# Mutating a minibinder against an AhpC/TSA domain protein

Target: MYEHRKFLKKSKGFSYELGKFFPSTIKRNQLDEQLNFEWIHKTINGTVIYIMSDSCTACNFEIVQEFSHNYKEFNHYMLLQSNEEGLKKIVEKYKLHFPIELCEIGAVDESLNYGALAPWVFMVDKFGGIVSAGVYPNYDGLEIQIKPLVSNRIDREN

Starting binder: SEIEEYRKAWERIKSPEFVAKMRKIVEEAEKKGASKEELAKALLKALKKEGLAKNPAMKYIGLAYIVQKLGLDPEEFMDYFLKIN

Backbone model:
Amino acid sequence: MYEHRKFLKKSKGFSYELGKFFPSTIKRNQLDEQLNFEWIHKTINGTVIYIMSDSCTACNFEIVQEFSHNYKEFNHYMLLQSNEEGLKKIVEKYKLHFPIELCEIGAVDESLNYGALAPWVFMVDKFGGIVSAGVYPNYDGLEIQIKPLVSNRIDREN
Amino acid sequence: SEIEEYRKAWERIKSPEFVAKMRKIVEEAEKKGASKEELAKALLKALKKEGLAKNPAMKYIGLAYIVQKLGLDPEEFMDYFLKIN
């Protein structure tokens, strides 16, 4: 009699291996410049970290603006592959009001080992734990990704 | 500290011994024809028994890690992990 394996079967799973802490520092570019993230564990509700590029056709800064507005109780931060001119245009066009740092995604991937994909998001709790990570094809993708942070947030005003 | 407790819980959850314990729970649930919700509750019970769910975030991310490690799809279980107690 064959045992049917309802749960223990091959599946696609999450695209990123869970159980890691977000690093204290990340390589910004190939010039050994570092970005500091020690402030993450001083947050009250955690941090949404976007990795995006101005040359990424799937990168939609409008949904990021909308999402950050809807989830103001979390810290928001973007690593953006662009240049100073592109950063200025994106910030002005989309009215982005959270910290954005220029980067080379390949160098960032040396620190994070997530596959150098964009658009990408890390949902990082106040302890620095990566509780969700992946690509987000649309706004609803971000809503799915943030659920673990929302479950632990300090209640916002109703 | 809460950070040290969080890190220690992760060390235990990632250990081969704990993963093997959780695999047995999944195997038993399969044998009984349990629902995904029933499995999620059984896995949570095992976390709580070892004091590994004191931090609420560990409840669902620890369970998501376990099902991922066992070759299951965490997305199929996440809604149950987020709402069970």
């Amino acid at each position: 009699m064959y045992e049917h394996r309802k749960f223990l079967k091959k599946s696609k799973g999450f695209s990123y291996e869970l159980g890691k802490f977000f690093p204290s520092t990340i390589k910004r570019n190939q010039l050994d410049e570092q970005l500091n993230f020690e402030w993450i564990h001083k947050t009250i509700n955690g941090t949404v970290i976007y990795i995006m590029s101005d040359s990424c056709t799937a990168c939609n800064f409008e949904i990021v603006q909308e999402f950050s507005h809807n989830y103001k109780e979390f810290n928001h931060y973007m690593l953006l592959q662009s240049n100073e001119e592109g950063l200025k245009k994106i910030v002005e066009k989309y009215k982005l009001h959270f910290p954005i740092e220029l980067c080379e995604i390949g160098a960032v991937d040396e620190s994070l080992n997530y596959g150098a994909l964009a658009p990408w998001v890390f949902m990082v709790d106040k302890f620095g734990g990566i509780v969700s990570a992946g690509v987000y094809p649309n706004y609803d993708g971000l809503e799915i990704q943030i659920k673990p942070l929302v479950s632990n947030r300090i209640d916002r005003e109703n | 500290s809460e950070i040290e407790e969080y890190r220690k819980a992760w060390e235990r959850i990632k250990s081969p011994e704990f993963v093997a314990k959780m695999r047995k729970i999944v195997e038993e649930a399969e044998k009984k024809g349990a629902s995904k919700e029933e499995l999620a509750k059984a896995l949570l019970k095992a976390l709580k028994k070892e004091g590994l769910a004191k931090n609420p975030a560990m409840k669902y991310i620890g369970l998501a890690y376990i099902v991922q490690k066992l070759g299951l799809d965490p997305e199929e279980f996440m809604d149950y992990f987020l709402k069970i107690n």

The target was a *Paenibacillus* protein containing an alkyl hydroperoxide reductase subunit C/thiol specific antioxidant (AhpC/TSA) domain, and the binder was an 85-residue helical miniprotein. Every structure and binding change described here came from computation, with nothing measured in an experiment.

Much of the site lay on target loops. The binder's first helix rested against target Phe21 and Phe127, while its second met target Phe7 and Leu8. The fourth helix reached from target Leu18 across Val131 to Pro148 and Asn152, and the fifth touched target Phe14 and Lys147.

Each mutant was made from the best design so far, called the template, and compared with it. The starting binder was the first template.

## N55W

Binder Asn55 sat in a loop and packed against target Phe127. Replacing it with tryptophan left predicted binding about the same. Trp55 touched the same ring, so the larger side chain had found no new partner. The template stayed as it was.

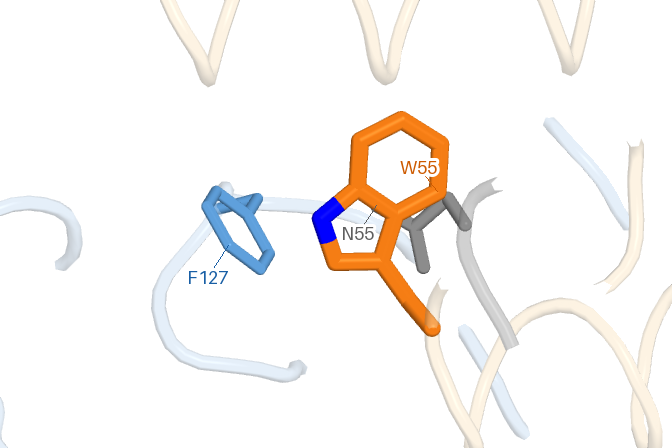
N55W beside target Phe127, with the old side chain in gray, the new one in orange and the target in blue, as in all the close-ups. Throughout, dashed lines are the polar contacts of just the one model drawn; the text counts only contacts that most of the models share.

## E75K

Glu75, on the binder's fifth helix, lay against target Phe14. Reversing its charge made little predicted difference, and the mutation was not kept. Lys75 had no consistent contact with the target, which suggested that the original one contributed little.

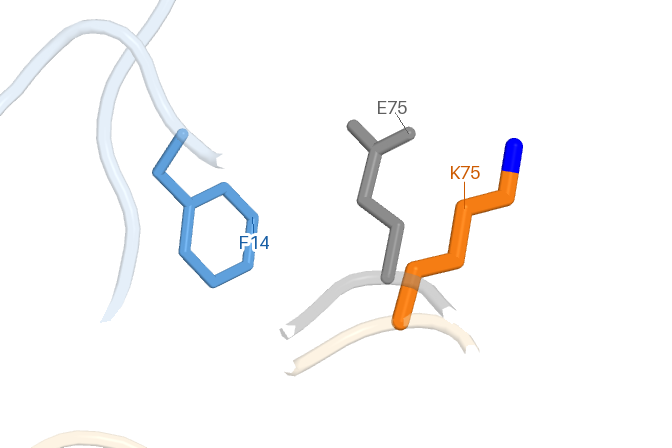
E75K and target Phe14.

## Q68T

From the fourth helix, binder Gln68 hydrogen-bonded to the backbone of target Tyr16 and Leu18. Threonine here was predicted to weaken binding and was rejected. The mutant could not be placed reliably on the target, leaving its contacts unknown. Threonine is shorter and less comfortable in a helix, and it probably could not reach that backbone as glutamine's amide did.

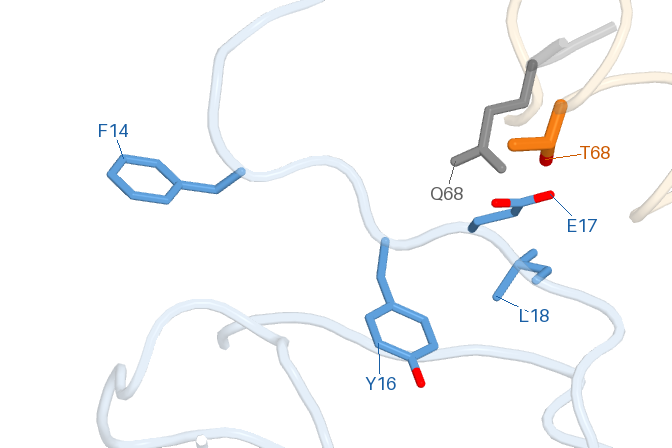
Q68T with target Phe14, Tyr16, Glu17 and Leu18.

## Y60F

Binder Tyr60, also on the fourth helix, packed against target Pro148, Ser151 and Asn152, and hydrogen-bonded to Asn152 and the Pro148 backbone. Removing its hydroxyl brought no clear predicted change, so the template stood. Phe60 packed on target Val131 and Pro148 without either hydrogen bond. The ring appeared to matter more than the hydroxyl.

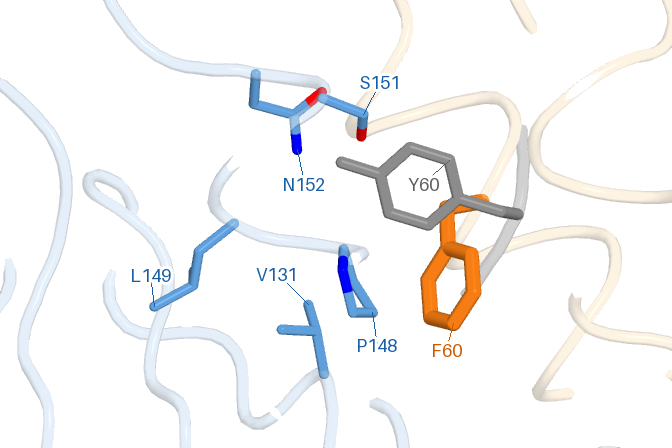
Y60F among target Val131, Pro148, Leu149, Ser151 and Asn152.

## R7L

Arg7, on the binder's first helix, leaned on target Phe21. The leucine mutant was predicted to bind about as well and was not adopted. Leu7 kept the contact, suggesting that the target's ring needed only some hydrocarbon beside it, which either side chain could supply.

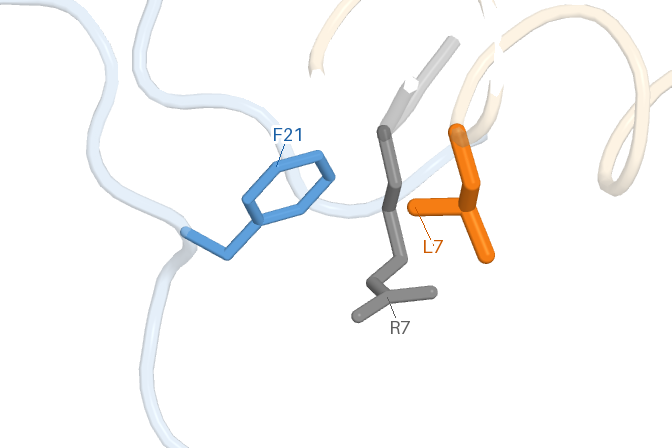
R7L next to target Phe21.

## L82F

Near the end of the fifth helix, binder Leu82 only grazed target Lys147, Pro148 and Ser151. Phenylalanine was neutral for predicted binding, and the template was unchanged. Phe82 packed against Lys147, so a larger hydrophobic group seemed to fit without offering an advantage.

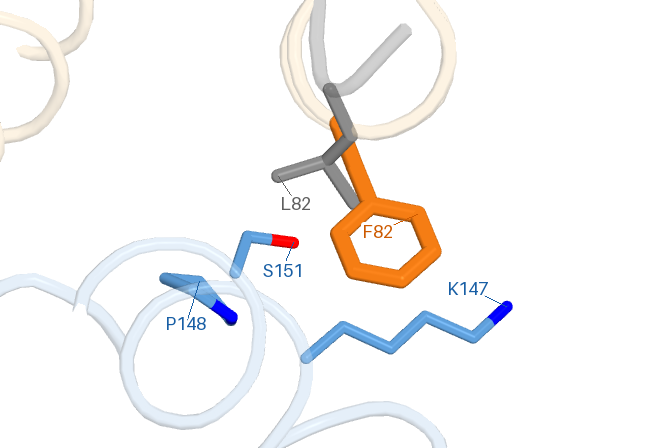
L82F with target Lys147, Pro148 and Ser151.

## A34L

Ala34 lay in the loop after the binder's second helix, where its backbone hydrogen-bonded to target Lys6. Leucine gave a predicted gain, and A34L became the template. The backbone bond remained and no new target contact appeared, so the interface did not explain the result. Leucine may have steadied the binder's own loop.

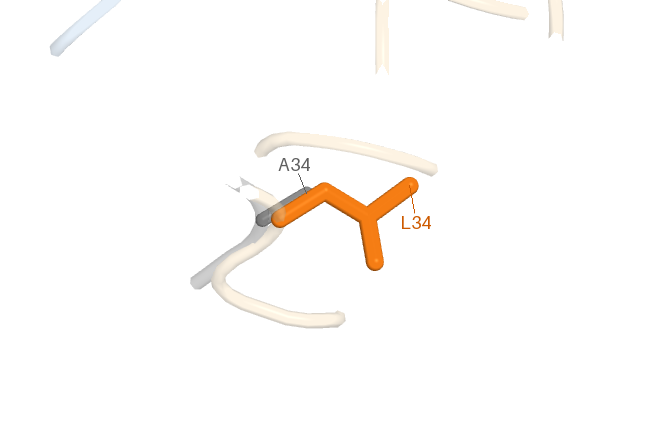
A34L, with no target residue near enough to draw.

## Y65W

Binder Tyr65, on the fourth helix, packed against target Leu18. Tryptophan was predicted to weaken binding, and the mutant was dropped. Trp65 hydrogen-bonded to target Glu17 in place of that packing, and binder Gln68 also stopped packing on Leu18. The bulkier ring had probably traded a well-covered hydrophobic side chain for a less useful polar contact.

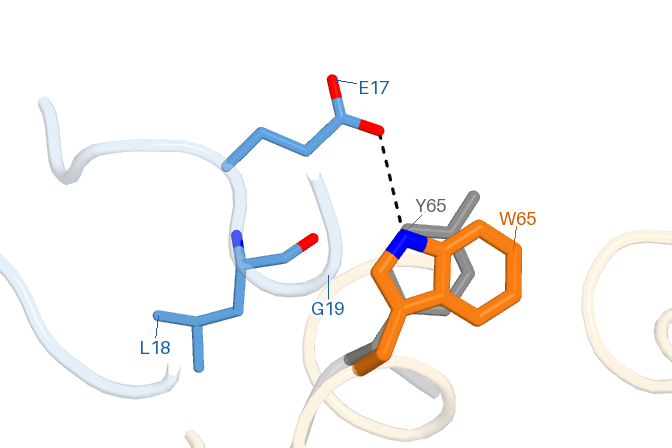
Y65W with target Glu17, Leu18 and Gly19.

## Y60K

In this template, binder Tyr60 still packed on target Pro148, Ser151 and Asn152 and hydrogen-bonded to the Pro148 backbone. Changing it to lysine produced a predicted loss, so tyrosine stayed.

Lys60 formed a salt bridge with target Asp155, and both packed on Ser151 and hydrogen-bonded to its backbone, but it no longer covered Pro148. Binder Ile61 also lost contact with target Leu18. Since phenylalanine had been tolerated, the likely need was an aromatic ring against the proline, for which the new polar contacts were a poor substitute.

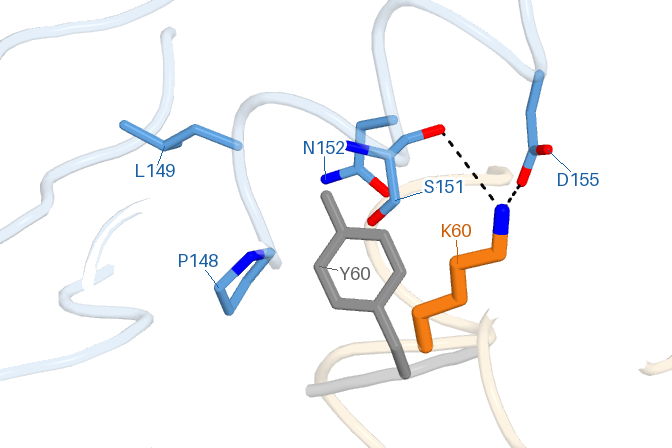
Y60K with target Pro148, Leu149, Ser151, Asn152 and Asp155.

## A64F

Ala64, in the middle of the binder's fourth helix, made only slight contact with target Leu18. The phenylalanine mutant showed a predicted loss and was set aside. Phe64 reached target Pro148, but binder Tyr60 lost its hold on that residue and binder Ile61 came off target Leu18. The new ring seemed to displace neighbors that were already well placed.

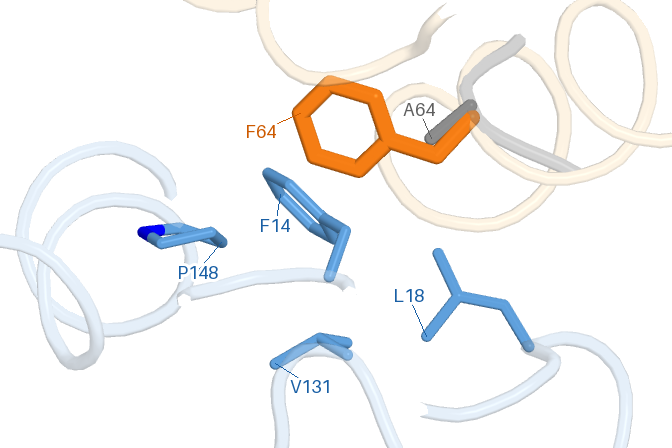
A64F with target Phe14, Leu18, Val131 and Pro148, the old binder overlaid on the new pose.

## D79W

On the fifth helix, binder Asp79 formed a salt bridge with target Lys147. Predicted binding weakened with tryptophan, and the template was retained. No dependable bound structure emerged for the mutant. Losing the charge pair was a plausible cause, though the ring's bulk could also have been responsible.

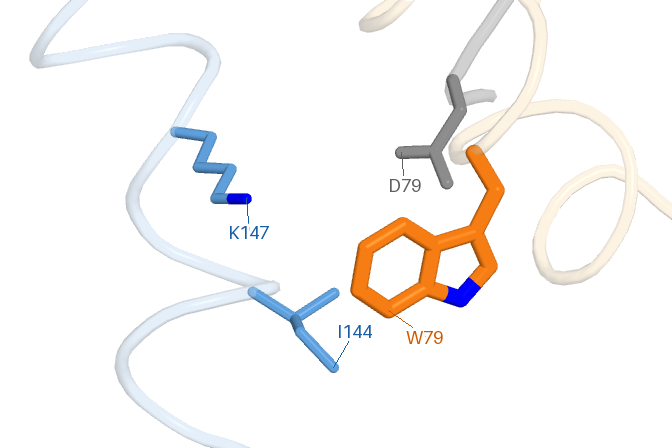
D79W near target Ile144 and Lys147.

## A57I

Binder Ala57, early in the fourth helix, lightly brushed target Asp125 and Asn152. Isoleucine delivered a large predicted gain, making A34L/A57I the template.

Ile57 packed against target Asp125, Phe127 and Asn152, and its backbone hydrogen-bonded to Asn152. Elsewhere, binder Ile3 gained contact with target Phe127 and binder Met78 with target Lys147, while binder Tyr60 gave up its hydrogen bond to Pro148. The branched side chain probably filled space that alanine had left empty, helping the surrounding helices settle against the target.

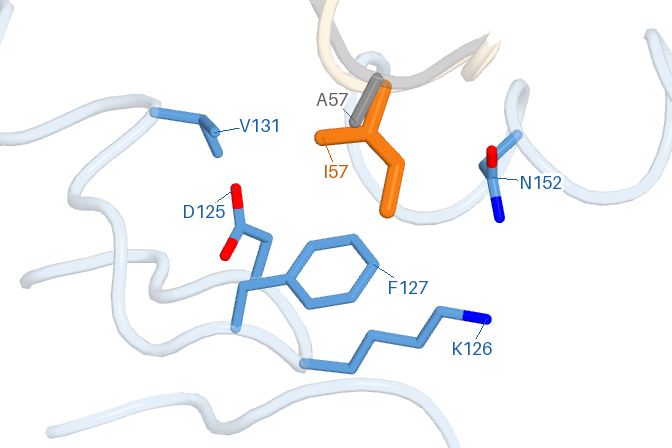
A57I among target Asp125, Lys126, Phe127, Val131 and Asn152.

## Y6E

Tyr6, on the binder's first helix, packed against target Phe21 and Phe127 and hydrogen-bonded to target Asp125. Glutamate was predicted to weaken binding sharply and was discarded. Glu6 still touched Phe127, but lost Phe21 and put a negative charge close to Asp125. Repulsion and lost aromatic packing probably both contributed. Several fourth-helix contacts also disappeared, including the backbone bond from binder Ile57 to target Asn152.

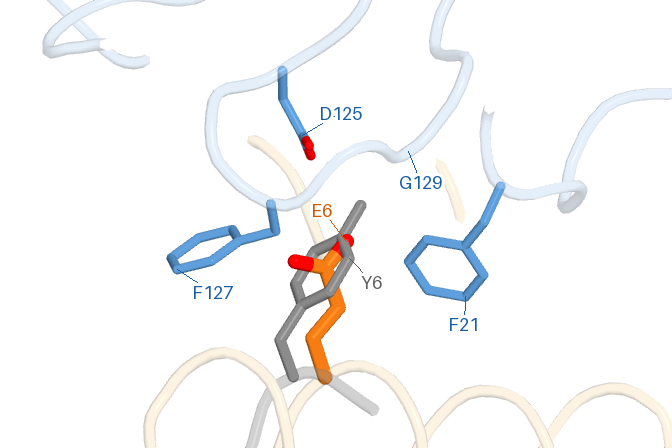
Y6E with target Phe21, Asp125, Phe127 and Gly129.

## K36A

Binder Lys36, on the third helix, sat at the fringe of target Phe7. Trimming it to alanine caused a large predicted loss, so lysine was kept. Ala36 was just as marginal a contact, and the local picture did not account for the drop. Farther away, binder Ile57 lost its bond to target Asn152 and binder Tyr65 left target Gly19, hinting at an indirect effect on the binder's shape or seating.

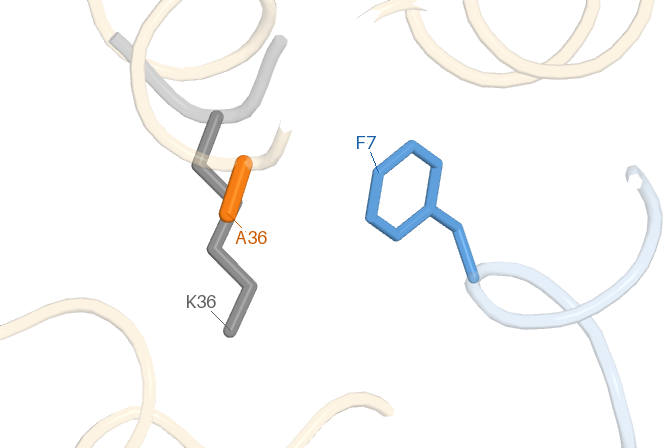
K36A and target Phe7.

## M78F

Met78, on the binder's fifth helix, packed against target Lys147. With phenylalanine came a steep predicted loss, and the template stood. Phe78 made no lasting target contact, binder Leu82 also left Lys147, and the bond from binder Ile57 to target Asn152 was lost. A rigid ring may have been unable to follow the path of the flexible methionine.

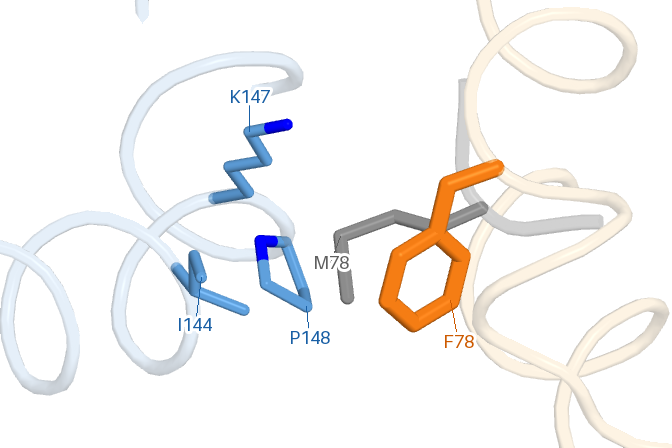
M78F with target Ile144, Lys147 and Pro148.

## N55R

In the A34L/A57I template, the binder's loop residue Asn55 scarcely reached target Phe127. Arginine was predicted to weaken binding and was not carried forward. Yet Arg55 packed on Phe127, and binder Ile57 gained contact with target Val131. The contacts gave no reason for the loss, although the added positive charge may have been unfavorable.

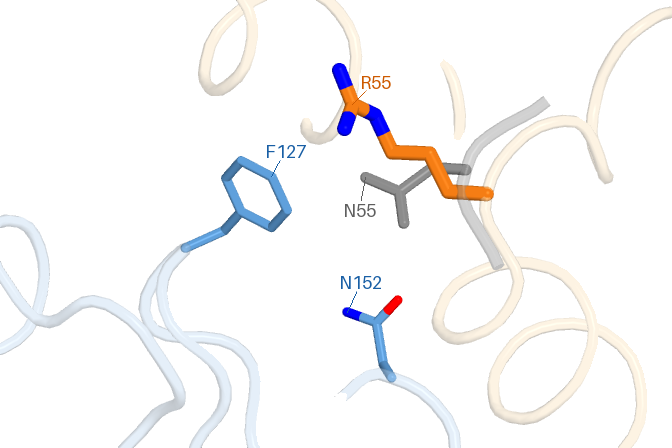
N55R with target Phe127 and Asn152.

## N55Q

Binder Asn55, still just grazing target Phe127, was next changed to glutamine. This mutation was predicted to strengthen binding and joined the template. Gln55 packed on Phe127, binder Ile57 extended its contacts to target Val131 and Pro148, and binder Leu82 also packed on Pro148.

Touching Phe127 could not be the whole explanation, because arginine and, in an earlier template, tryptophan had done so without benefit. A modest, uncharged side chain may have reached the ring while letting its neighbors seat more closely.

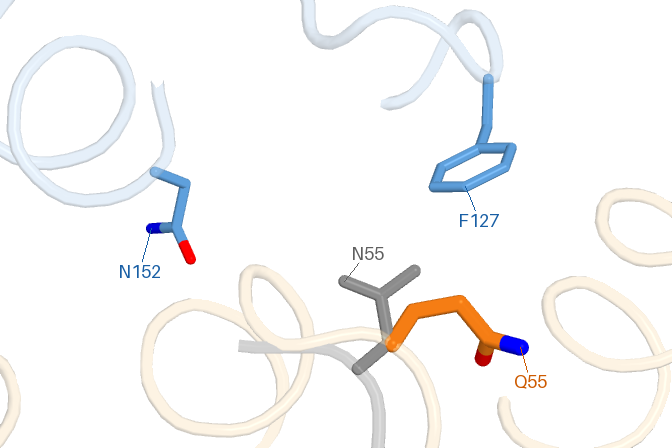
N55Q with target Phe127 and Asn152.

## L82H

Binder Leu82 now packed against both target Lys147 and Pro148. Histidine led to a large predicted loss and was rejected. His82 hydrogen-bonded to target Ser151 but gave up the packing. Binder Ile57 also lost target Val131 and Pro148, and binder Ile3 lost target Phe127. Phenylalanine had been tolerated in the starting binder, so polarity was a likelier problem than ring size.

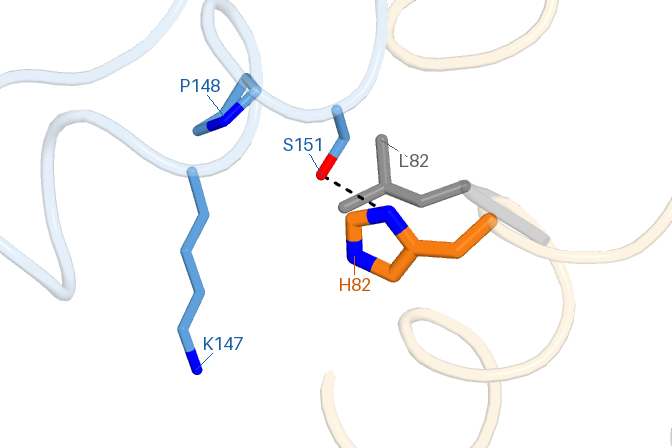
L82H with target Lys147, Pro148 and Ser151.

## The final design

The best design was A34L/N55Q/A57I, with a large predicted gain over the starting binder and a confidently modelled interface. A57I supplied the biggest step.

Final binder: SEIEEYRKAWERIKSPEFVAKMRKIVEEAEKKGLSKEELAKALLKALKKEGLAKQPIMKYIGLAYIVQKLGLDPEEFMDYFLKIN

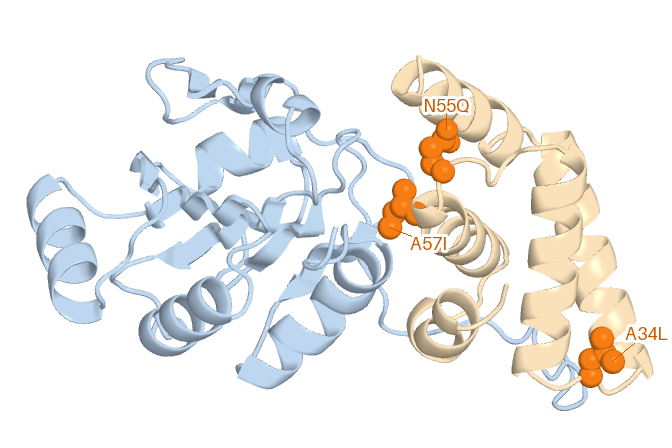
The final complex, with the target in pale blue, the binder in pale orange and the mutated side chains as orange spheres.

## What this target wants from a binder

The predictions favored hydrophobic packing across target Phe127, Val131 and Pro148. On the binder, that meant isoleucine at 57, supported by glutamine at 55, an aromatic ring at 60 and a nonpolar side chain at 82. They also favored binder Tyr6 against target Phe21, Phe127 and Asp125, and binder Tyr65 against target Leu18.

The polar contacts that appeared worth preserving joined binder Gln68 to the backbone of target Tyr16 and Leu18, and binder Asp79 to target Lys147. Binder Leu34 and Lys36 were preferred for reasons the contacts left unclear, while positions 7 and 75 tolerated the substitutions tried. Binder Glu30 made extensive modelled contacts with target Arg5 through Leu8, but was never mutated.

The predictions argued against bulkier rings at binder positions 64, 65 and 78, arginine at 55, and a negative charge beside target Asp125. Above all, they discouraged giving up packing for a new hydrogen bond or salt bridge, a trade that accompanied predicted losses at binder positions 60, 65 and 82.